The target was a DUF86 domain-containing protein from a Betaproteobacteria bacterium.

Target sequence: MNVEELKRRAITFEEELKAICDQSPEATAFAKYEPIVEVIRRAKAGQIVGPEQIPGMHYWHFETEILWKYEAMAEAFSRFSLLLSGLER

Starting minibinder sequence: DDEREEVIEELKELMEDFAEEVEKKKKKKKGSKEDLKELFEEYADDLEDIFEDYEDDPELLSVFDNVWIFMFLYVRKVRRNQ

Folding the sequences together gives this model.
């Protein structure tokens, strides 16, 4: 696990979440979604030592368009998720 | 276990079909961001239909999330290059 790169991507993702947080109720809910907040905190602290999945993302993927509405945030999420999940080496 | 492997092969075929369809739209030059999003939504619906049979399998749930992310990134990469 590339812990330093994951930390950098978590910081970028967090910044993009903050940038969209007040733009809609849906963006607020996504930015405050506790499993995302928690995994970002752990990644920034270097506490993620192997591949993980963020719980409950199927709701955000299938029941919302959140990742289609905010392009910079969606980019940051995708880069963070690829490394977090082990899809990227 | 045989059922899980069959699902994984089905998902692999879905990903390959998706990539092929995205490349077709790329070549037509009429492809818009909306056309690629509609293609993504069609395949996401197919993915969700498969997902419904396996809602209680946490390992497959992570595979479904990874397939969704793959298709999403593929579309975004193509859209950025247009």
């Amino acid at each position: 696990m590339n812990v330093e790169e994951l930390k950098r991507r978590a910081i970028t993702f967090e910044e993009e979440l903050k940038a969209i947080c007040d733009q809609s109720p849906e963006a607020t809910a996504f930015a405050k979604y506790e499993p995302i907040v928690e995994v970002i905190r752990r990644a920034k602290a270097g506490q993620i030592v192997g591949p993980e999945q963020i719980p409950g993302m199927h709701y955000w993927h299938f029941e919302t368009e959140i990742l289609w509405k905010y392009e910079a945030m969606a980019e940051a999420f995708s880069r963070f998720s690829l490394l977090l999940s082990g899809l990227e080496r | 276990d045989d059922e899980r492997e069959e699902v994984i092969e089905e998902l692999k075929e879905l990903m390959e079909d998706f990539a092929e369809e995205v490349e077709k739209k790329k070549k037509k030059k009429k492809g818009s961001k909306e056309d690629l999003k509609e293609l993504f939504e069609e395949y996401a619906d197919d993915l969700e239909d498969i997902f419904e049979d396996y809602e209680d399998d946490p390992e497959l749930l992570s595979v479904f999330d990874n397939v969704w992310i793959f298709m999403f990134l593929y579309v975004r990469k193509v859209r950025r290059n247009q």

Every structure and outcome here was computed, and none was measured at the bench.

Trial 1 changed F to L at position 72, V to I at 75 and R to N at 79, all in the binder's third helix. Each original residue lay against target W68, and F72 also met target L67 and A74. The variant underperformed the starting design in silico and had no reliable pose. Disturbed packing around target W68 was a plausible cause, though no one substitution could be blamed.

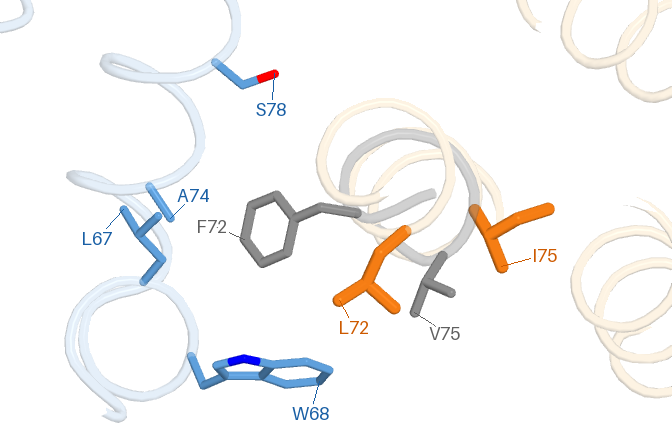
F to L at 72 and V to I at 75, with old side chains gray, new ones orange, and target L67, W68, A74 and S78 blue. These views use one predicted model apiece and draw its polar contacts as dashes; the discussion ignores those that don't recur across predictions.

Trial 2, again from the start, changed E to M at position 41 and R to E at 76. Binder E41, in the second helix, sat near the like-charged target E65, while R76 touched target A74, hydrogen-bonded to the E71 backbone and formed a salt bridge with E75. Predicted affinity was essentially unchanged, and the starting design stayed. M41 reached target W68, but E76 lay near the acidic target E71, so a gain may have offset a loss.

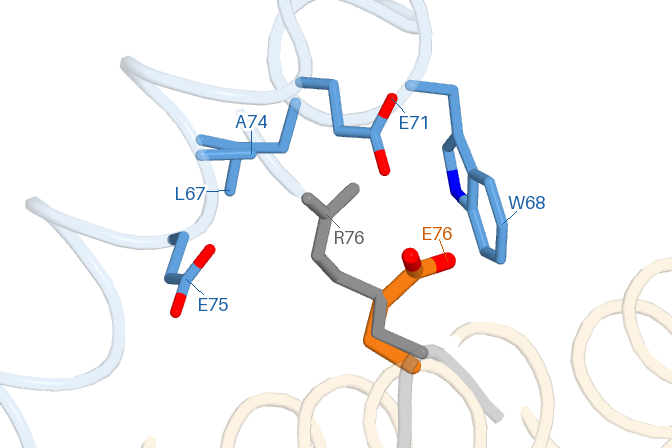
R to E at 76, beside target L67, W68, E71, A74 and E75.

Trial 3 paired E to K at position 41, near target E65, with F to I at 72, where the ring met target L67, W68 and A74. The pair was computed to be unfavorable and gave no convincing complex. As in trial 1, an aliphatic residue had replaced F72, hinting that the ring mattered.

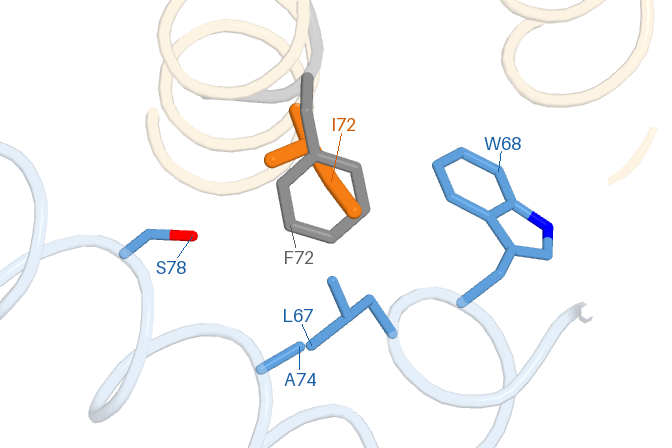
F to I at 72, with target L67, W68, A74 and S78.

Trial 4 changed E to I at position 48 and N to Q at 66. Binder E48 rested on target F62 close to E63, and N66 hydrogen-bonded to target Q53 and touched L87. Predicted affinity fell. With the binder's placement uncertain, the contacts offered no explanation.

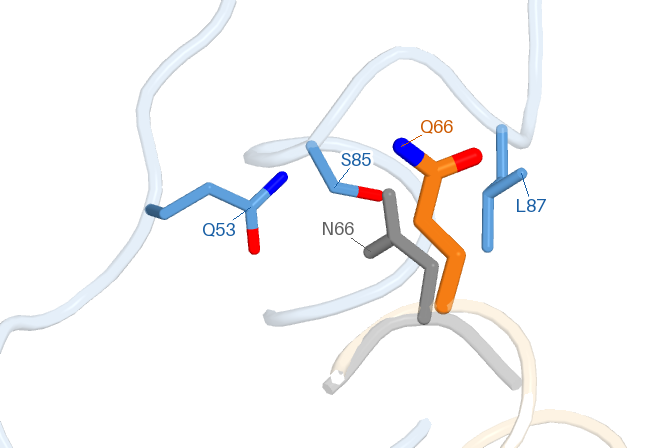
N to Q at 66, overlaid on the earlier design's pose, with target Q53, S85 and L87.

Trial 5 changed F to Y at position 51, N to R at 66 and W to I at 68. Binder F51 had touched target H58, and N66 target Q53 and L87. The binder's own W68 had lain against target H61, F62 and L67, hydrogen-bonding to the H61 backbone. This variant was predicted to bind far better and became the best design so far.

Y51 now spanned target H58 and F62, R66 leaned on target Q53, and I68 fitted against target H58, H61 and F62. The unchanged binder D65 gained hydrogen bonds to the backbone of target G56 and M57. Removing the bulky indole may have let the third helix seat more closely, but the credit belonged to the set.

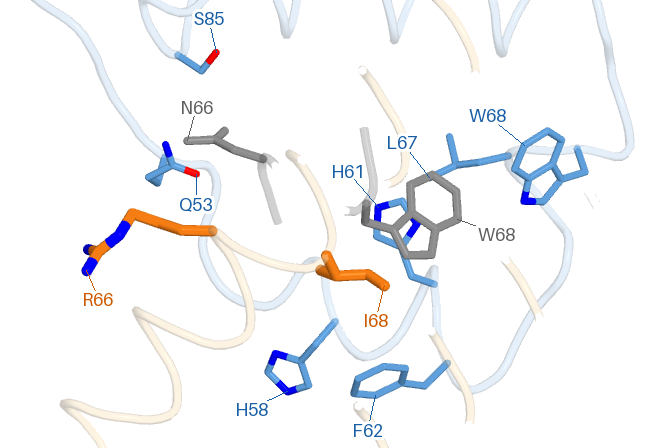
W to I at 68 and N to R at 66, among target Q53, H58, H61, F62, L67, W68 and S85.

Trial 6 made one substitution, F to K at position 40, where the ring lay against target W68. Predicted affinity fell sharply, and no dependable pose remained. A flexible, charged lysine probably could not replace the hydrophobic cover for that tryptophan.

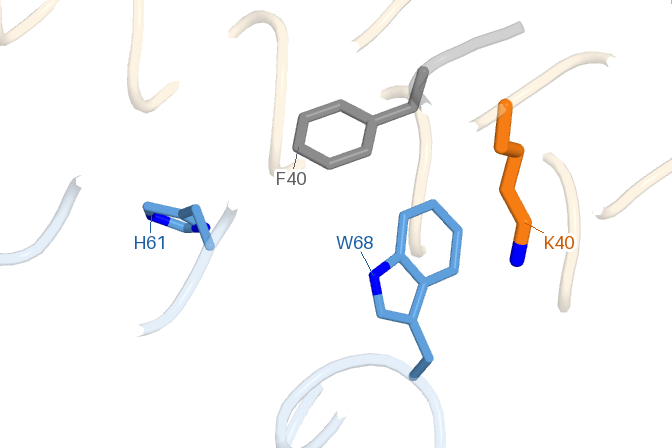
F to K at 40, near target H61 and W68.

Trial 7 changed K to L at position 37, R to Y at 66 and R to K at 80. Binder K37 paired with target E65 and touched W68, and R66 met target Q53. Binder R80 bridged to target E75 and hydrogen-bonded to S78, close to target R79. The variant underperformed badly in silico and could not be placed with confidence. Lost polar contacts may have contributed, but their effects could not be separated.

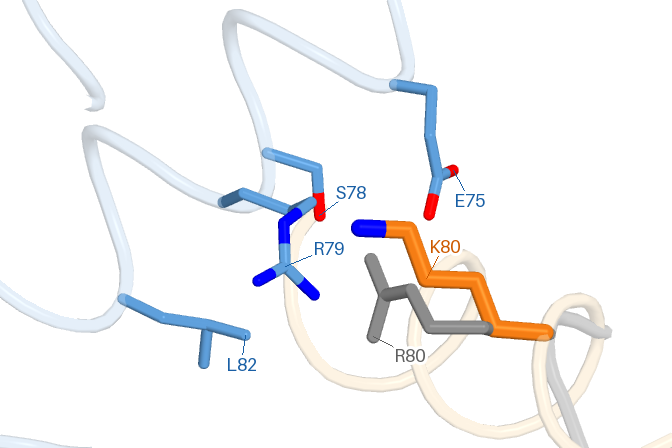
R to K at 80, overlaid on the earlier design's pose, with target E75, S78, R79 and L82.

Trial 8 changed I to Y at position 68, the binder residue nestled against target H58, H61 and F62. This was computed to be strongly unfavorable, leaving no well-defined complex. Taken with the earlier tryptophan, it suggested that this site suited a compact aliphatic side chain better than a large aromatic one.

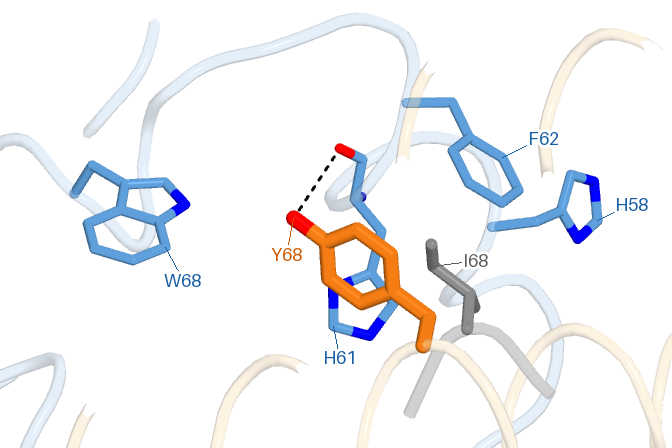
I to Y at 68, with target H58, H61, F62 and W68.

Trial 9 changed E to Q at position 48 and R to S at 76. Binder E48 still lay by target F62 and E63, while R76 stretched across target W68, A74 and S78, with salt bridges to E71 and E75. The variant was predicted to bind far worse, and its pose was unresolved. Serine was probably too short for those contacts, although glutamate at 76 had been tolerated alongside M41 in the starting design, and Q48 may have shared the blame.

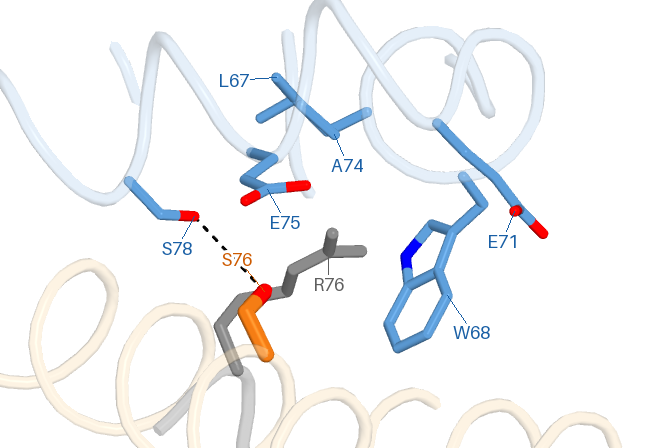
R to S at 76, facing target L67, W68, E71, A74, E75 and S78.

Trial 10 changed K to Q at position 37 and D to Y at 65. Binder K37 contacted target E65 and W68, and D65 hydrogen-bonded to the backbone of target G56, M57 and H58 and to the H58 side chain. Predicted affinity fell. Q37 kept the tryptophan contact without the salt bridge, while Y65 touched target Q53 and retained only the hydrogen bond to G56. Tyrosine seemed a poor replacement for a carboxylate at the start of a target helix.

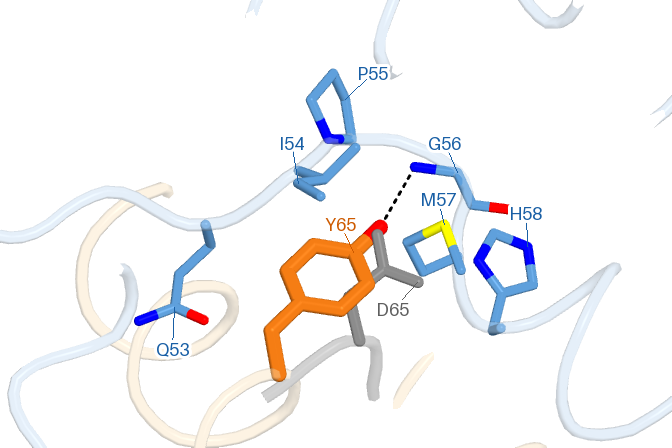
D to Y at 65, beside target Q53, I54, P55, G56, M57 and H58.

Trial 11 changed E to K at both positions 41 and 48. These binder glutamates sat near target E65 and E63, respectively, and E48 also touched F62. The variant outperformed the best design so far in silico and replaced it. K41 formed a salt bridge with target E65, and K48 formed one with E63 while still resting on F62. Turning repulsion into attraction likely explained the gain, suggesting that K41 had not been the problem in trial 3.

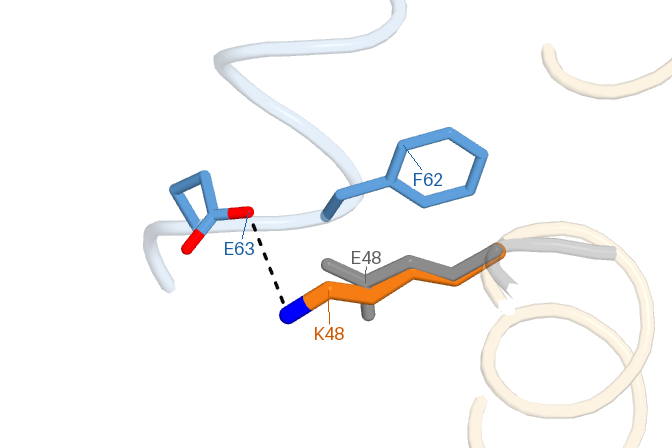
E to K at 48, with target F62 and E63.

Trial 12 changed F to L at position 40, K to H at 41 and D to N at 65. The old residues engaged target W68, E65 and the stretch from G56 to H58, respectively. Predicted affinity dropped steeply, with no trustworthy pose. Although the substitutions looked conservative, together they removed a phenyl ring and two charges, probably weakening several parts of the interface at once.

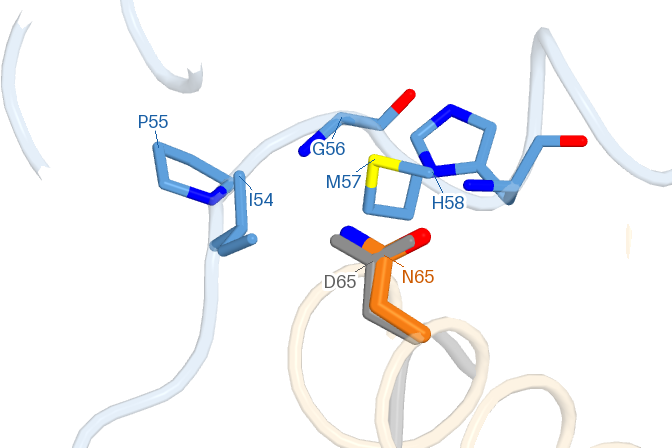
D to N at 65, overlaid on the earlier design's pose, with target I54, P55, G56, M57 and H58.

Trial 13 changed K to Q at position 37, which by now touched only target W68, and R to K at 66, which touched target Q53. The result was predicted to bind worse. Both new residues kept those partners, and contacts appeared elsewhere, including a salt bridge from binder K33 to target E71, so the contacts did not account for the decline.

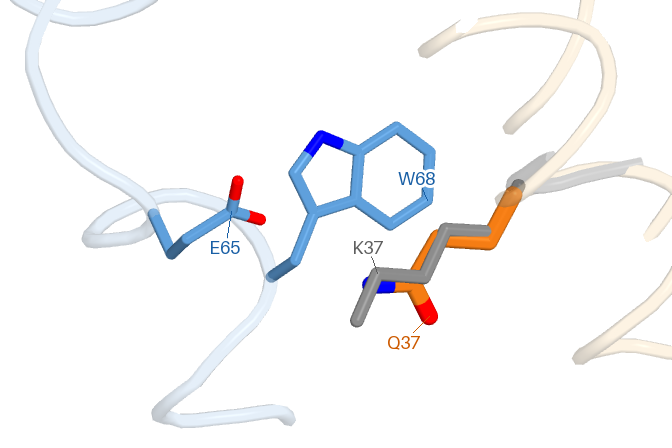
K to Q at 37, near target E65 and W68.

Trial 14 made F to I at position 72 on its own. The ring then sat among target H61, L67, W68 and F77. The substitution was computed to be highly unfavorable, and the binder had no settled placement. This isolated the value of F72, whose broad ring probably filled a largely aromatic site that a short, branched side chain could not.

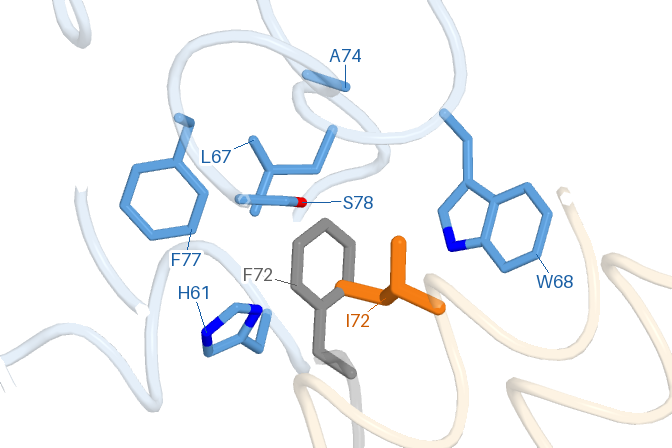
F to I at 72, among target H61, L67, W68, A74, F77 and S78.

Trial 15 changed A to F at position 44, which only grazed target F62, and R to E at 66, which lay on target Q53. The variant underperformed in silico. F44 reached target H61, F62 and W68, but E66 hardly met Q53. Binder K37 and F72 also lost target W68, and K48 lost its salt bridge to target E63. The added ring may have won its contacts by displacing established ones.

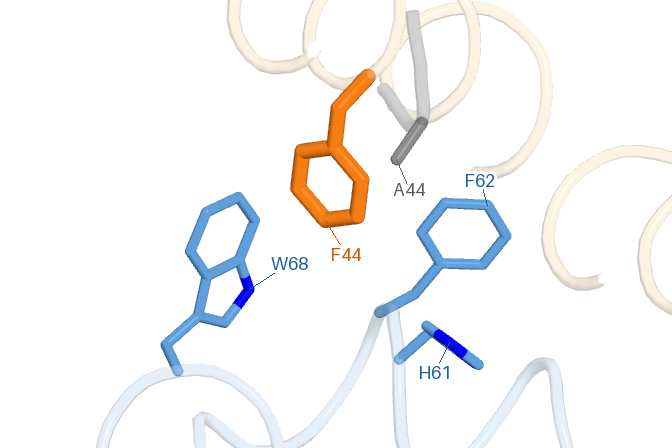
A to F at 44, with target H61, F62 and W68.

Trial 16 changed I to N at position 69, where the isoleucine rested against target F77. Predicted affinity rose, and the substitution was carried forward. N69 hydrogen-bonded to target S81, and binder R76 added packing against target E75. A small amide apparently suited this spot beside a serine hydroxyl better than a purely hydrophobic group.

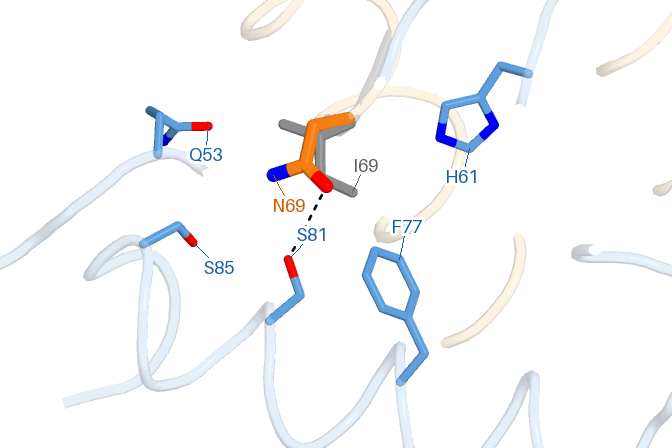
I to N at 69, with target Q53, H61, F77, S81 and S85.

Trial 17 changed K to E at position 12, E to L at 23 and D to F at 65. The first two lay in the binder's first helix and had no consistent target partner, whereas D65 bonded to target G56, M57 and H58. The variant was predicted to bind much worse. E12 and L23 remained out of steady contact, and F65 lay against target Q53 and M57 without the hydrogen bonds. Binder Y51, I68 and F72 lost target F62, H58 and F77, respectively. Losing the aspartate was the likeliest cause, though effects on the first helix could not be excluded.

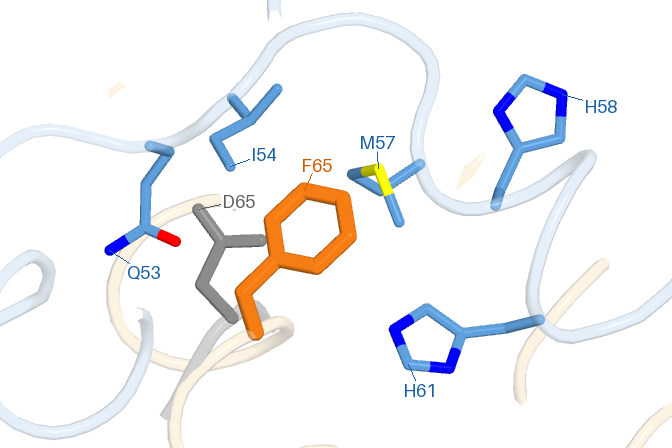
D to F at 65, with the old binder overlaid on the new pose, beside target Q53, I54, M57, H58 and H61.

The best design overall came from trial 16 and was predicted to bind far better than the start, with a confidently modelled interface. It carried E to K at positions 41 and 48, F to Y at 51, N to R at 66, W to I at 68 and I to N at 69.

Final sequence: DDEREEVIEELKELMEDFAEEVEKKKKKKKGSKEDLKELFKEYADDLKDIYEDYEDDPELLSVFDRVINFMFLYVRKVRRNQ

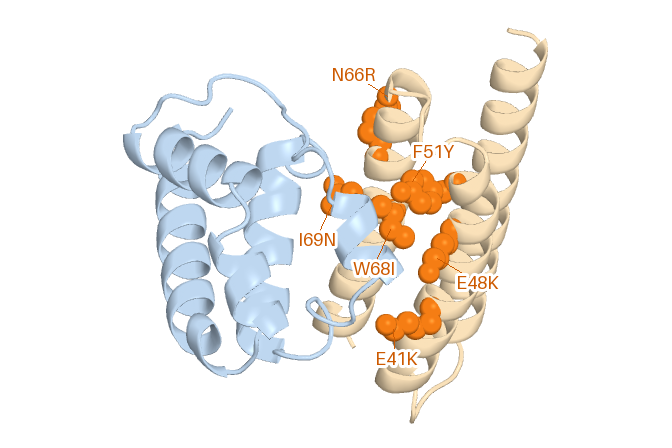
The final complex, with the target pale blue, the binder pale orange and side chains that differ from the start as orange spheres.

The predictions favored a binder with phenylalanines at 40 and 72 against target W68, and a compact isoleucine at 68 against target H58, H61 and F62. Single substitutions supported each of these, as they did an asparagine at 69 facing target S81. Around that core, the evidence came from combined substitutions. It favored aspartate at 65 for the target backbone from G56 to H58, lysines at 41 and 48 opposite target E65 and E63, tyrosine at 51 over target H58 and F62, and arginine at 66 beside target Q53. Binder arginines at 76, 79 and 80 complemented target E71 and E75, though none was tested alone.

The predictions disfavored lysine at 40, a large aromatic at 68, an aliphatic residue at 72, and every combination that replaced D65. Extra contacts, such as those from a ring at 44, brought no predicted benefit when established packing and salt bridges were lost in exchange.